A minibinder against the ribosomal silencing factor RsfS

We start with an 88-residue helical minibinder that lays its second and third helices across a sheet and the neighbouring helices of its target, the ribosomal silencing factor RsfS from Aureispira. Every structure here, and every effect on binding, is a computational prediction rather than a measurement.

The target sequence is: MSNKNIAFQKNAPHPSVLNNLIIDAIQDNKGKDIALFDMRHLEEASSDFFIICSGNSKTQISGIIKNIEQRVYETLNIRPNHSEGQQANWMLVDYFSVIVHIFSREKRAFYNLDDLWSDAKITKYDDKD

The starting design is: DKFQEIIKELIEVIKELKPKVEDDLKEDFDSALKMLEKMEKNGKSDSSSYLIYIGTIIQMVDRIAKENGDLPELIKEVKKLFRLYRKR

Here is the predicted structure of the unmutated complex.
Amino acid sequence: MSNKNIAFQKNAPHPSVLNNLIIDAIQDNKGKDIALFDMRHLEEASSDFFIICSGNSKTQISGIIKNIEQRVYETLNIRPNHSEGQQANWMLVDYFSVIVHIFSREKRAFYNLDDLWSDAKITKYDDKD
Amino acid sequence: DKFQEIIKELIEVIKELKPKVEDDLKEDFDSALKMLEKMEKNGKSDSSSYLIYIGTIIQMVDRIAKENGDLPELIKEVKKLFRLYRKR
Repeated sequence: MSNKNIAFQKNAPHPSVLNNLIIDAIQDNKGKDIALFDMRHLEEASSDFFIICSGNSKTQISGIIKNIEQRVYETLNIRPNHSEGQQANWMLVDYFSVIVHIFSREKRAFYNLDDLWSDAKITKYDDKD
Repeated sequence: DKFQEIIKELIEVIKELKPKVEDDLKEDFDSALKMLEKMEKNGKSDSSSYLIYIGTIIQMVDRIAKENGDLPELIKEVKKLFRLYRKR
């Protein structure tokens, strides 16, 4: 399969590999309502991925972030550009090509975050229980 | 440039709103300020991930400002600048 656009990102892993590792890590730590927003084809946006999920507690949200960072490092030898988790109700991990936001269900709804990028190609993933 | 203008205006709006909101929302604002200050220091829009950061922060500020009945004019101008920046 030819991925000509990916050839311009030689210093970064293939987006599907990174995104799938992140999603697997979220699922393994029981993250809920997982959505991937593919913005690469929007005329108005520069190509980005955005993954959002919900956690039920501060401890779970922190654990999801920790597992993402561990899995990505073990598999791809990549550390995030930025990781912010001071408040547990809103935490993020930034891997340049993809940003992961983890919110409590309440904050995700209050900020209406799913609507912000509703023009993206959205893929929803099943919860693991 | 417009990237720096968007960052500065968001920082100003957040600093104006922060004293007026509940502690839980202050913490969300502190996280947003930390990210904005990092983007301002780096000075360049080198990564499309900054677009997602800015969009998320705009949404957060907009919802909090609306909840507190504060002035939406500045947020409206920031949203306008953000849309112009996205089209580049």

On helix 2, the binder's D24 and D28 form salt bridges with the target's K107, its K34 pairs with the target's E84, and its S31 and M35 rest on the target's W90. On helix 3, the binder's Y53 hydrogen-bonds to the target's D94, while its M60, R63, I64 and E67 gather around the target's F110 and Y111. Mutations are always in the binder, and we compare each mutant with the working design, the best one so far.

Our first mutant combines L51F, M60I and R63I, all on helix 3. L51 grazes the target's S46 and W117, M60 lies against its W90 and Y111, and R63 covers its F110 and Y111 while hydrogen-bonding to the F110 backbone. What happens to predicted binding is that it drops sharply. The complex has no reliable pose, so we cannot tell which mutation is responsible.

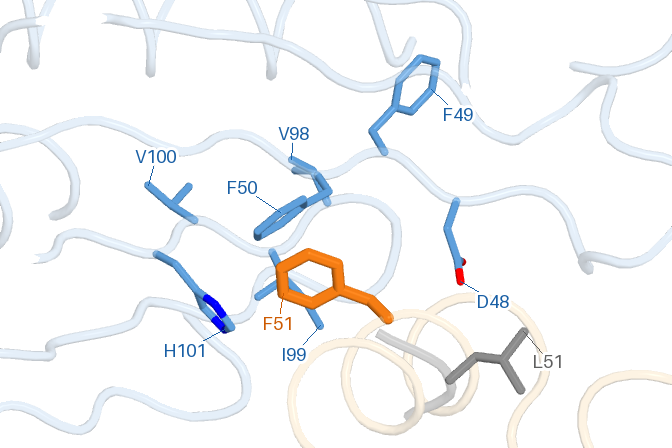
L51F near the target's F50 and I99, with the mutant laid onto the earlier pose, the old side chain gray, the new one orange and target residues blue. Throughout, dashed lines are the polar contacts of just the one model drawn; some don't hold up in repeat predictions, and the text doesn't count them.

Next come E27I and M60L. E27, on helix 2, has no lasting contact with the target, and M60 touches the target's W90 and Y111. Predicted binding comes out about equal to the working design's. The pose shifts, I27 stays out of contact, and L60 meets the target's F110 and Y111. The binder's R63 trades its backbone hydrogen bond for a salt bridge with the target's D115, so gains and losses may cancel.

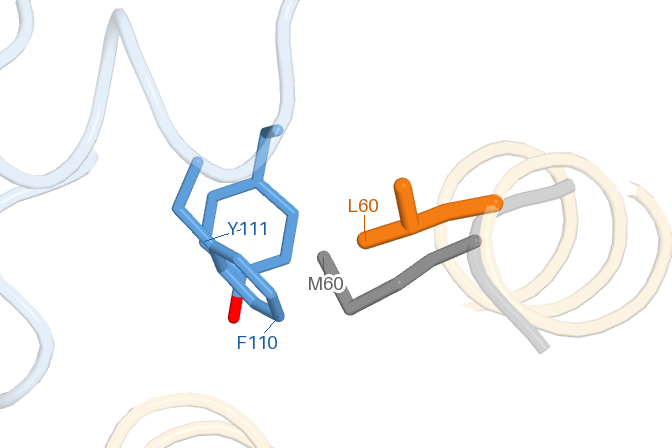
M60L beside the target's F110 and Y111, with the old binder laid onto the new pose.

Now take K34R, on helix 2, where the lysine lies against the target's E84 and forms a salt bridge with it. This is predicted to be an affinity-enhancing change, and it becomes the working design. R34 keeps the salt bridge. Its broad guanidinium group may pair better with the carboxylate, though the contacts alone don't show why.

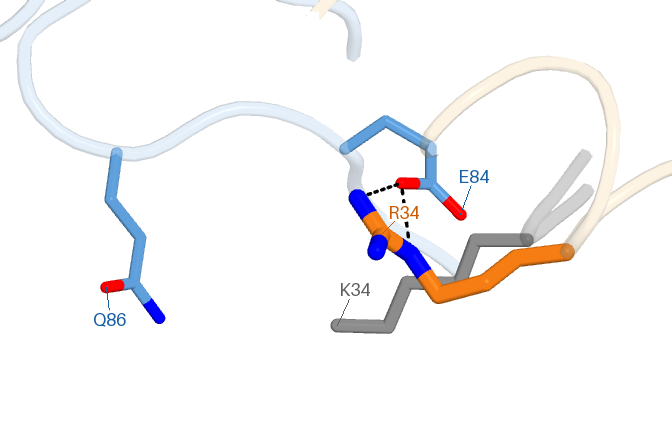
K34R with the target's E84 and Q86.

We turn to S49Y, Y53F and R63S. S49, in the loop before helix 3, hydrogen-bonds to the target's D94 and F96 backbone. Y53 bonds to D94 too and lies on the target's L92 and I99, while R63 holds the F110 backbone. Benchmarked against the working design, this mutant ranks far lower for predicted binding. The new side chains still touch the target, but those hydrogen bonds are gone, and helix 2 loosens from the target's W90. Leaving D94 without these partners is a plausible cost, though the mutations aren't separated.

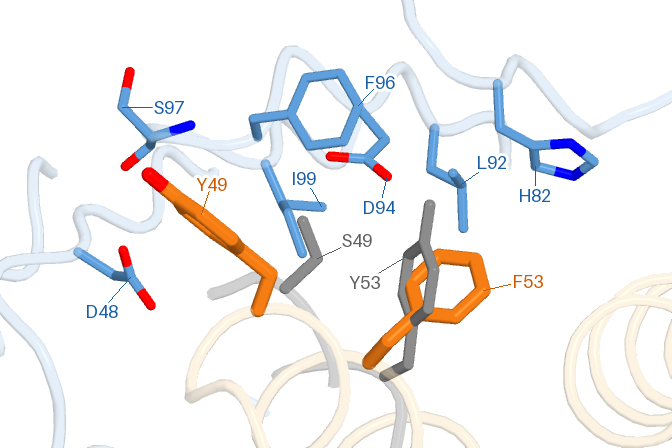
S49Y and Y53F near the target's L92, D94, F96 and I99.

The next mutant pairs L51Y with R63Q. L51 rests on the target's S46, and R63 on its F110 and Y111. Modelled in the complex, the mutant seems no different as a binder. Y51 reaches the target's A45 and W117, and Q63 stays on the aromatic rings without the backbone hydrogen bond.

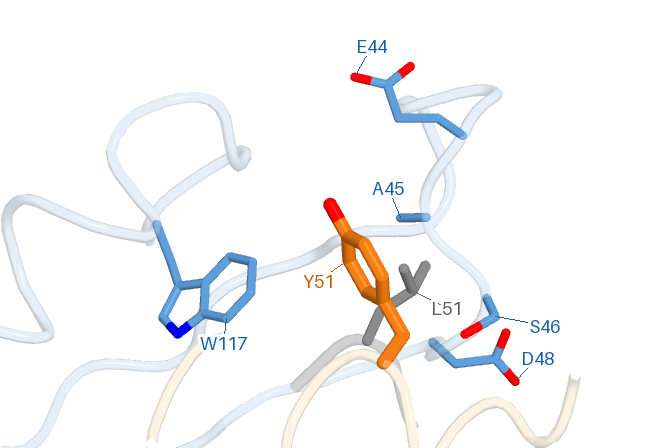
L51Y near the target's A45, S46 and W117.

Here is L51Y alone, again replacing the leucine that touches the target's S46. Predicted binding stays about where it was. The tyrosine again finds the target's A45 and W117, but the binder's R86 comes off W117, perhaps offsetting the gain. Comparing the two mutants suggests that R63Q costs little. We keep neither.

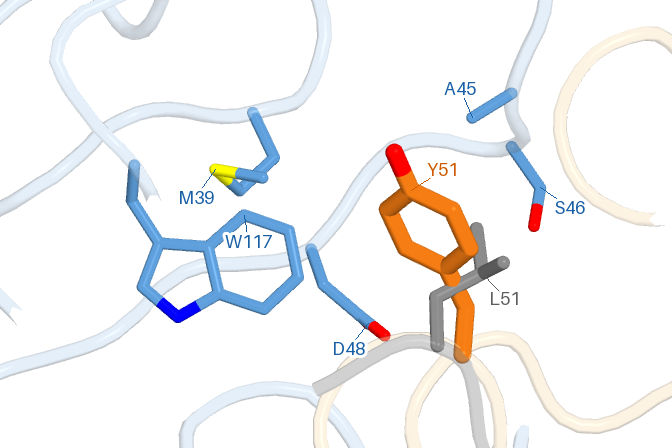
L51Y with the target's M39, A45, S46 and W117.

Now T56N, in the middle of helix 3, where threonine sits against the target's H101 and L113. Computed binding comes out far weaker than for the working design, and no dependable pose emerges. Asparagine is more polar and lacks threonine's methyl group, which may be costly in the surroundings this design gives it.

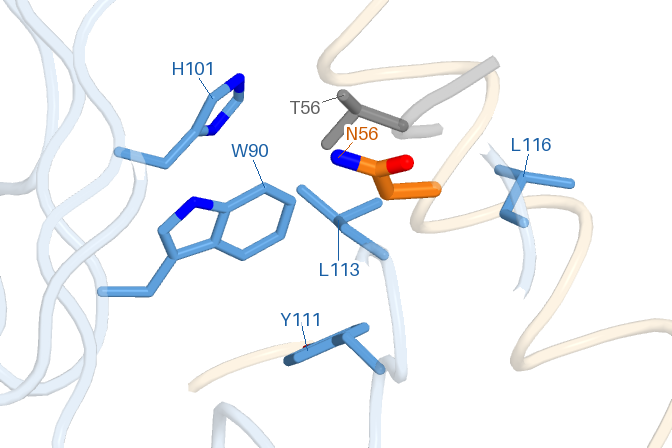
T56N among the target's W90, H101, Y111 and L113.

Then we have E27R, K38A and M60A. E27 has no steady partner, K38 on helix 2 brushes the target's N81 and H82, and M60 lies on its W90 and Y111. Together these are predicted to reduce affinity. The pose shifts, R27 bonds to the backbone of the target's Q86, A38 makes no lasting contact, and A60 sits by the target's F110 and Y111. The binder's S31 and M35 also leave W90, so thinner cover over that ring may be the cost.

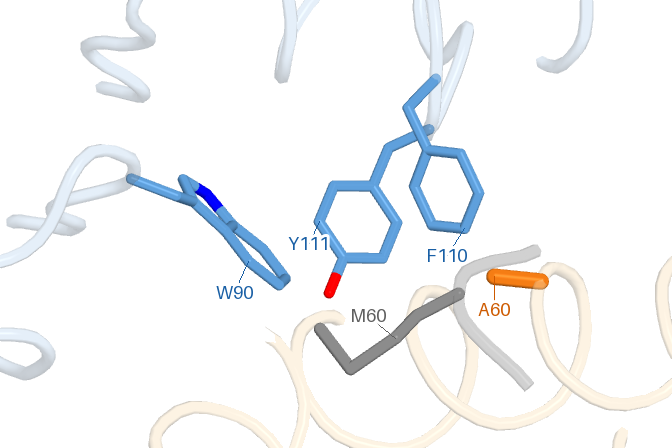
M60A beside the target's W90, F110 and Y111.

K38F changes that same lysine, which only skims the target's N81 and H82. Against the working design, it ranks about equally for predicted binding. The phenyl ring settles on H82, but this contact apparently adds little.

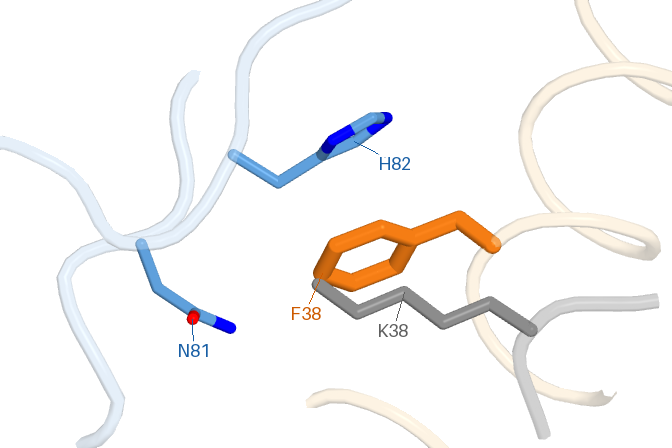
K38F with the target's N81 and H82.

Consider D24E with R63E. D24 forms a salt bridge with the target's K107, and R63 bonds to the backbone of its F110. In the model, this mutant looks like a weaker binder. E24 keeps the bridge and adds a hydrogen bond to the target's N89, while E63 stays on the rings but loses the backbone bond. Glutamine lost that bond with little effect, so the negative charge is a likelier suspect, though D24E may contribute.

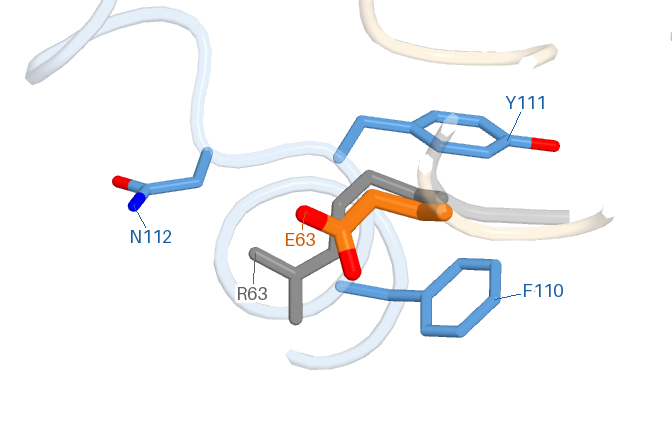
R63E beside the target's F110, Y111 and N112.

Next are M35I, S48G and L51Y. M35 lies across the target's E84, W90 and L92, the loop residue S48 bonds to the backbone of its F96, and L51 touches its S46. Predicted binding goes up, and all three mutations enter the working design. I35 keeps only E84, G48 scarcely meets the target, and Y51 spreads over the target's E43, S46 and W117. L51Y alone was neutral, so the gain seems to need at least one of the others. Perhaps glycine frees the loop and lets the tyrosine settle.

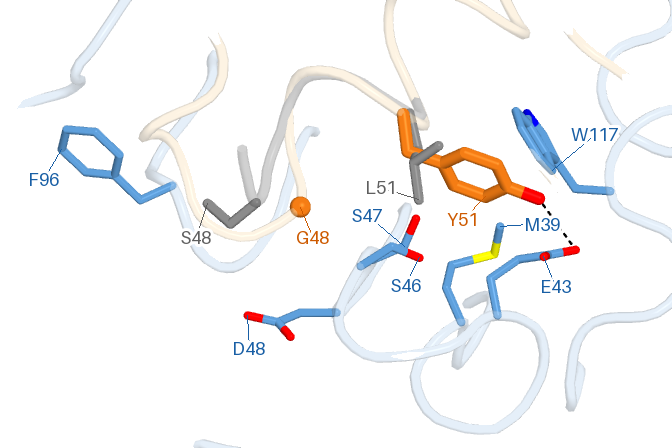
L51Y and S48G near the target's E43, S46, F96 and W117.

E67V, further along helix 3, replaces a glutamate resting on the target's F110. Computed binding comes out about level with the working design. Valine touches the same ring, so the charge seems unimportant here. The binder's R86 regains the target's W117 and D119 without clear benefit.

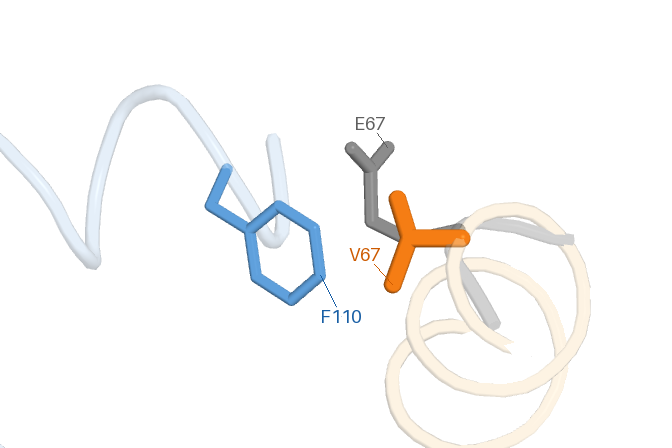
E67V beside the target's F110.

Back on helix 2 we have S31Y. The serine hydrogen-bonds to the target's E84 and lies against its W90. This is predicted to be a strongly affinity-reducing change. Y31 touches the target's E84, G85 and W90 and bonds to the E84 backbone, but the binder's D28, R34 and K38 each lose contact along the helix. The ring is probably too bulky and disturbs how helix 2 sits.

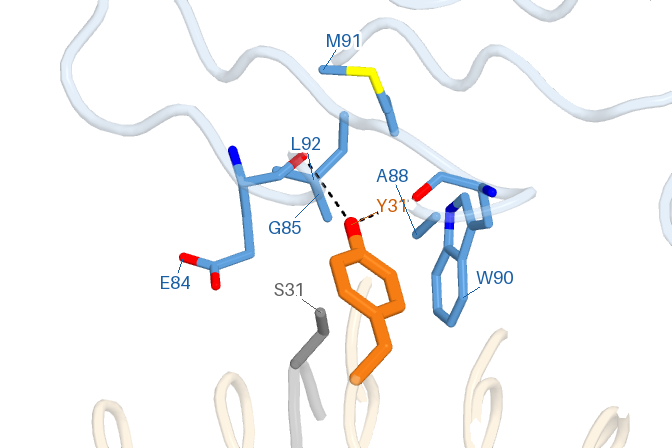
S31Y among the target's E84, G85 and W90.

S49K changes a loop serine that now only grazes the target's D94, F96 and I99. Benchmarked against the working design, it ranks about the same for predicted binding. K49 lies along these residues and forms a salt bridge with D94, while the binder's Y53 slips off the target's L92. The bridge may merely repay the cost of taking water away from the charges.

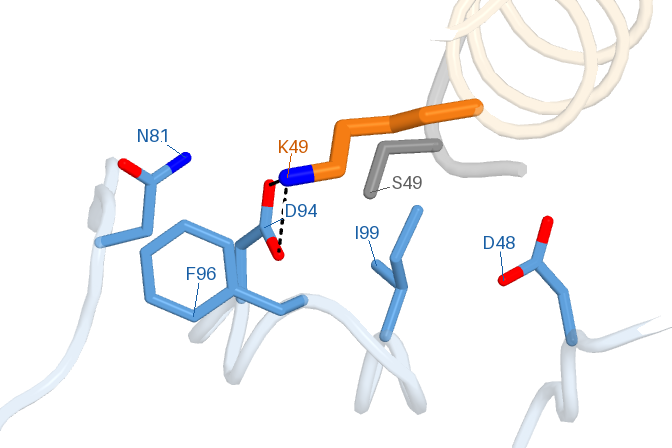
S49K with the target's D94, F96 and I99.

Now S31I comes together with T56N. S31 bonds to the target's E84 and touches its W90, and T56 at this point touches just its L113. Modelled in the complex, this mutant appears to be a stronger binder, and it becomes the working design. I31 lies against E84 and W90, plausibly adding nonpolar surface without tyrosine's bulk. N56 keeps L113 and hydrogen-bonds to the target's H101 and W117. Remember that T56N alone fared very badly in an earlier design. S31I or the mutations adopted since may position the amide to find partners, but we can't divide the credit.

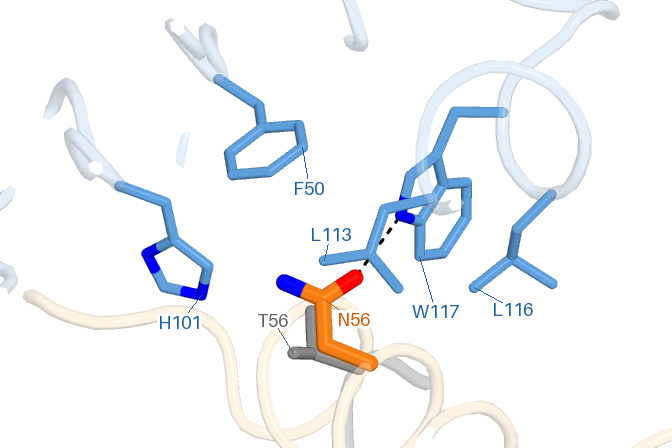
T56N among the target's H101, L113 and W117.

Y53F removes the hydroxyl from a tyrosine that lies on the target's L92, D94 and I99 and hydrogen-bonds to D94. Predicted binding falls steeply, and the model finds no trustworthy pose. The bond to D94 therefore seems to anchor the interface, which also fits the earlier triple mutant containing Y53F.

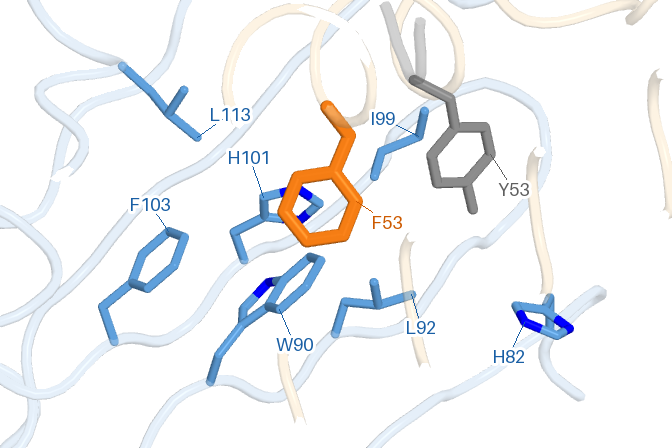
Y53F near the target's L92, I99 and H101, with the mutant laid onto the earlier pose.

Here we combine D28N, I31A and D46E. D28 forms a salt bridge with the target's K107, bonds to its Y111 and touches its W90. I31 covers the target's E84 and W90, and the loop residue D46 brushes its F96. Computed binding comes out far weaker than for the working design, with no settled pose. Losing D28's charge and I31's bulk could each loosen helix 2, but neither is tested alone.

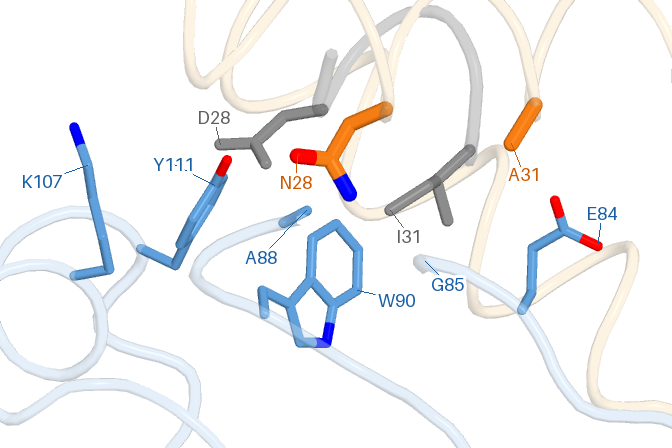
D28N and I31A near the target's E84, W90, K107 and Y111.

The best design overall is thus the one that gained S31I and T56N, on top of K34R, M35I, S48G and L51Y. Its predicted binding ranks far above the start's, and its interface is modelled with confidence.

The final sequence is: DKFQEIIKELIEVIKELKPKVEDDLKEDFDIALRILEKMEKNGKSDSGSYYIYIGNIIQMVDRIAKENGDLPELIKEVKKLFRLYRKR

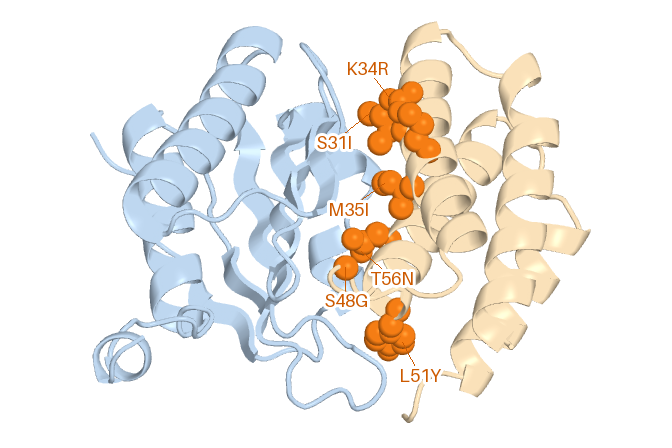
The whole final complex, with the target pale blue, the binder pale orange and the side chains that differ from the start as orange spheres.

So what does this target want? On the binder's helix 3, the predictions favor tyrosine at 53, with its hydroxyl on the target's D94, and nonpolar contact from positions 60 and 64 around the target's W90, F110 and Y111. Position 63 does well with arginine and appears to tolerate glutamine. Tyrosine at 51, with isoleucine at 35 and glycine at 48, is favored as a set, and asparagine at 56 only in a setting where it reaches the target's H101 and W117.

On helix 2, the favored design has acidic residues at 24 and 28 facing the target's K107, isoleucine at 31 on its W90, and arginine at 34 for its E84. Added contacts at 38 and 49, or valine at 67, bring no predicted gain. The predictions argue against a bulky ring at 31, against losing the hydroxyl at 53 and, less firmly, against a negative charge at 63, alanine at 60 or removing the charge at 28.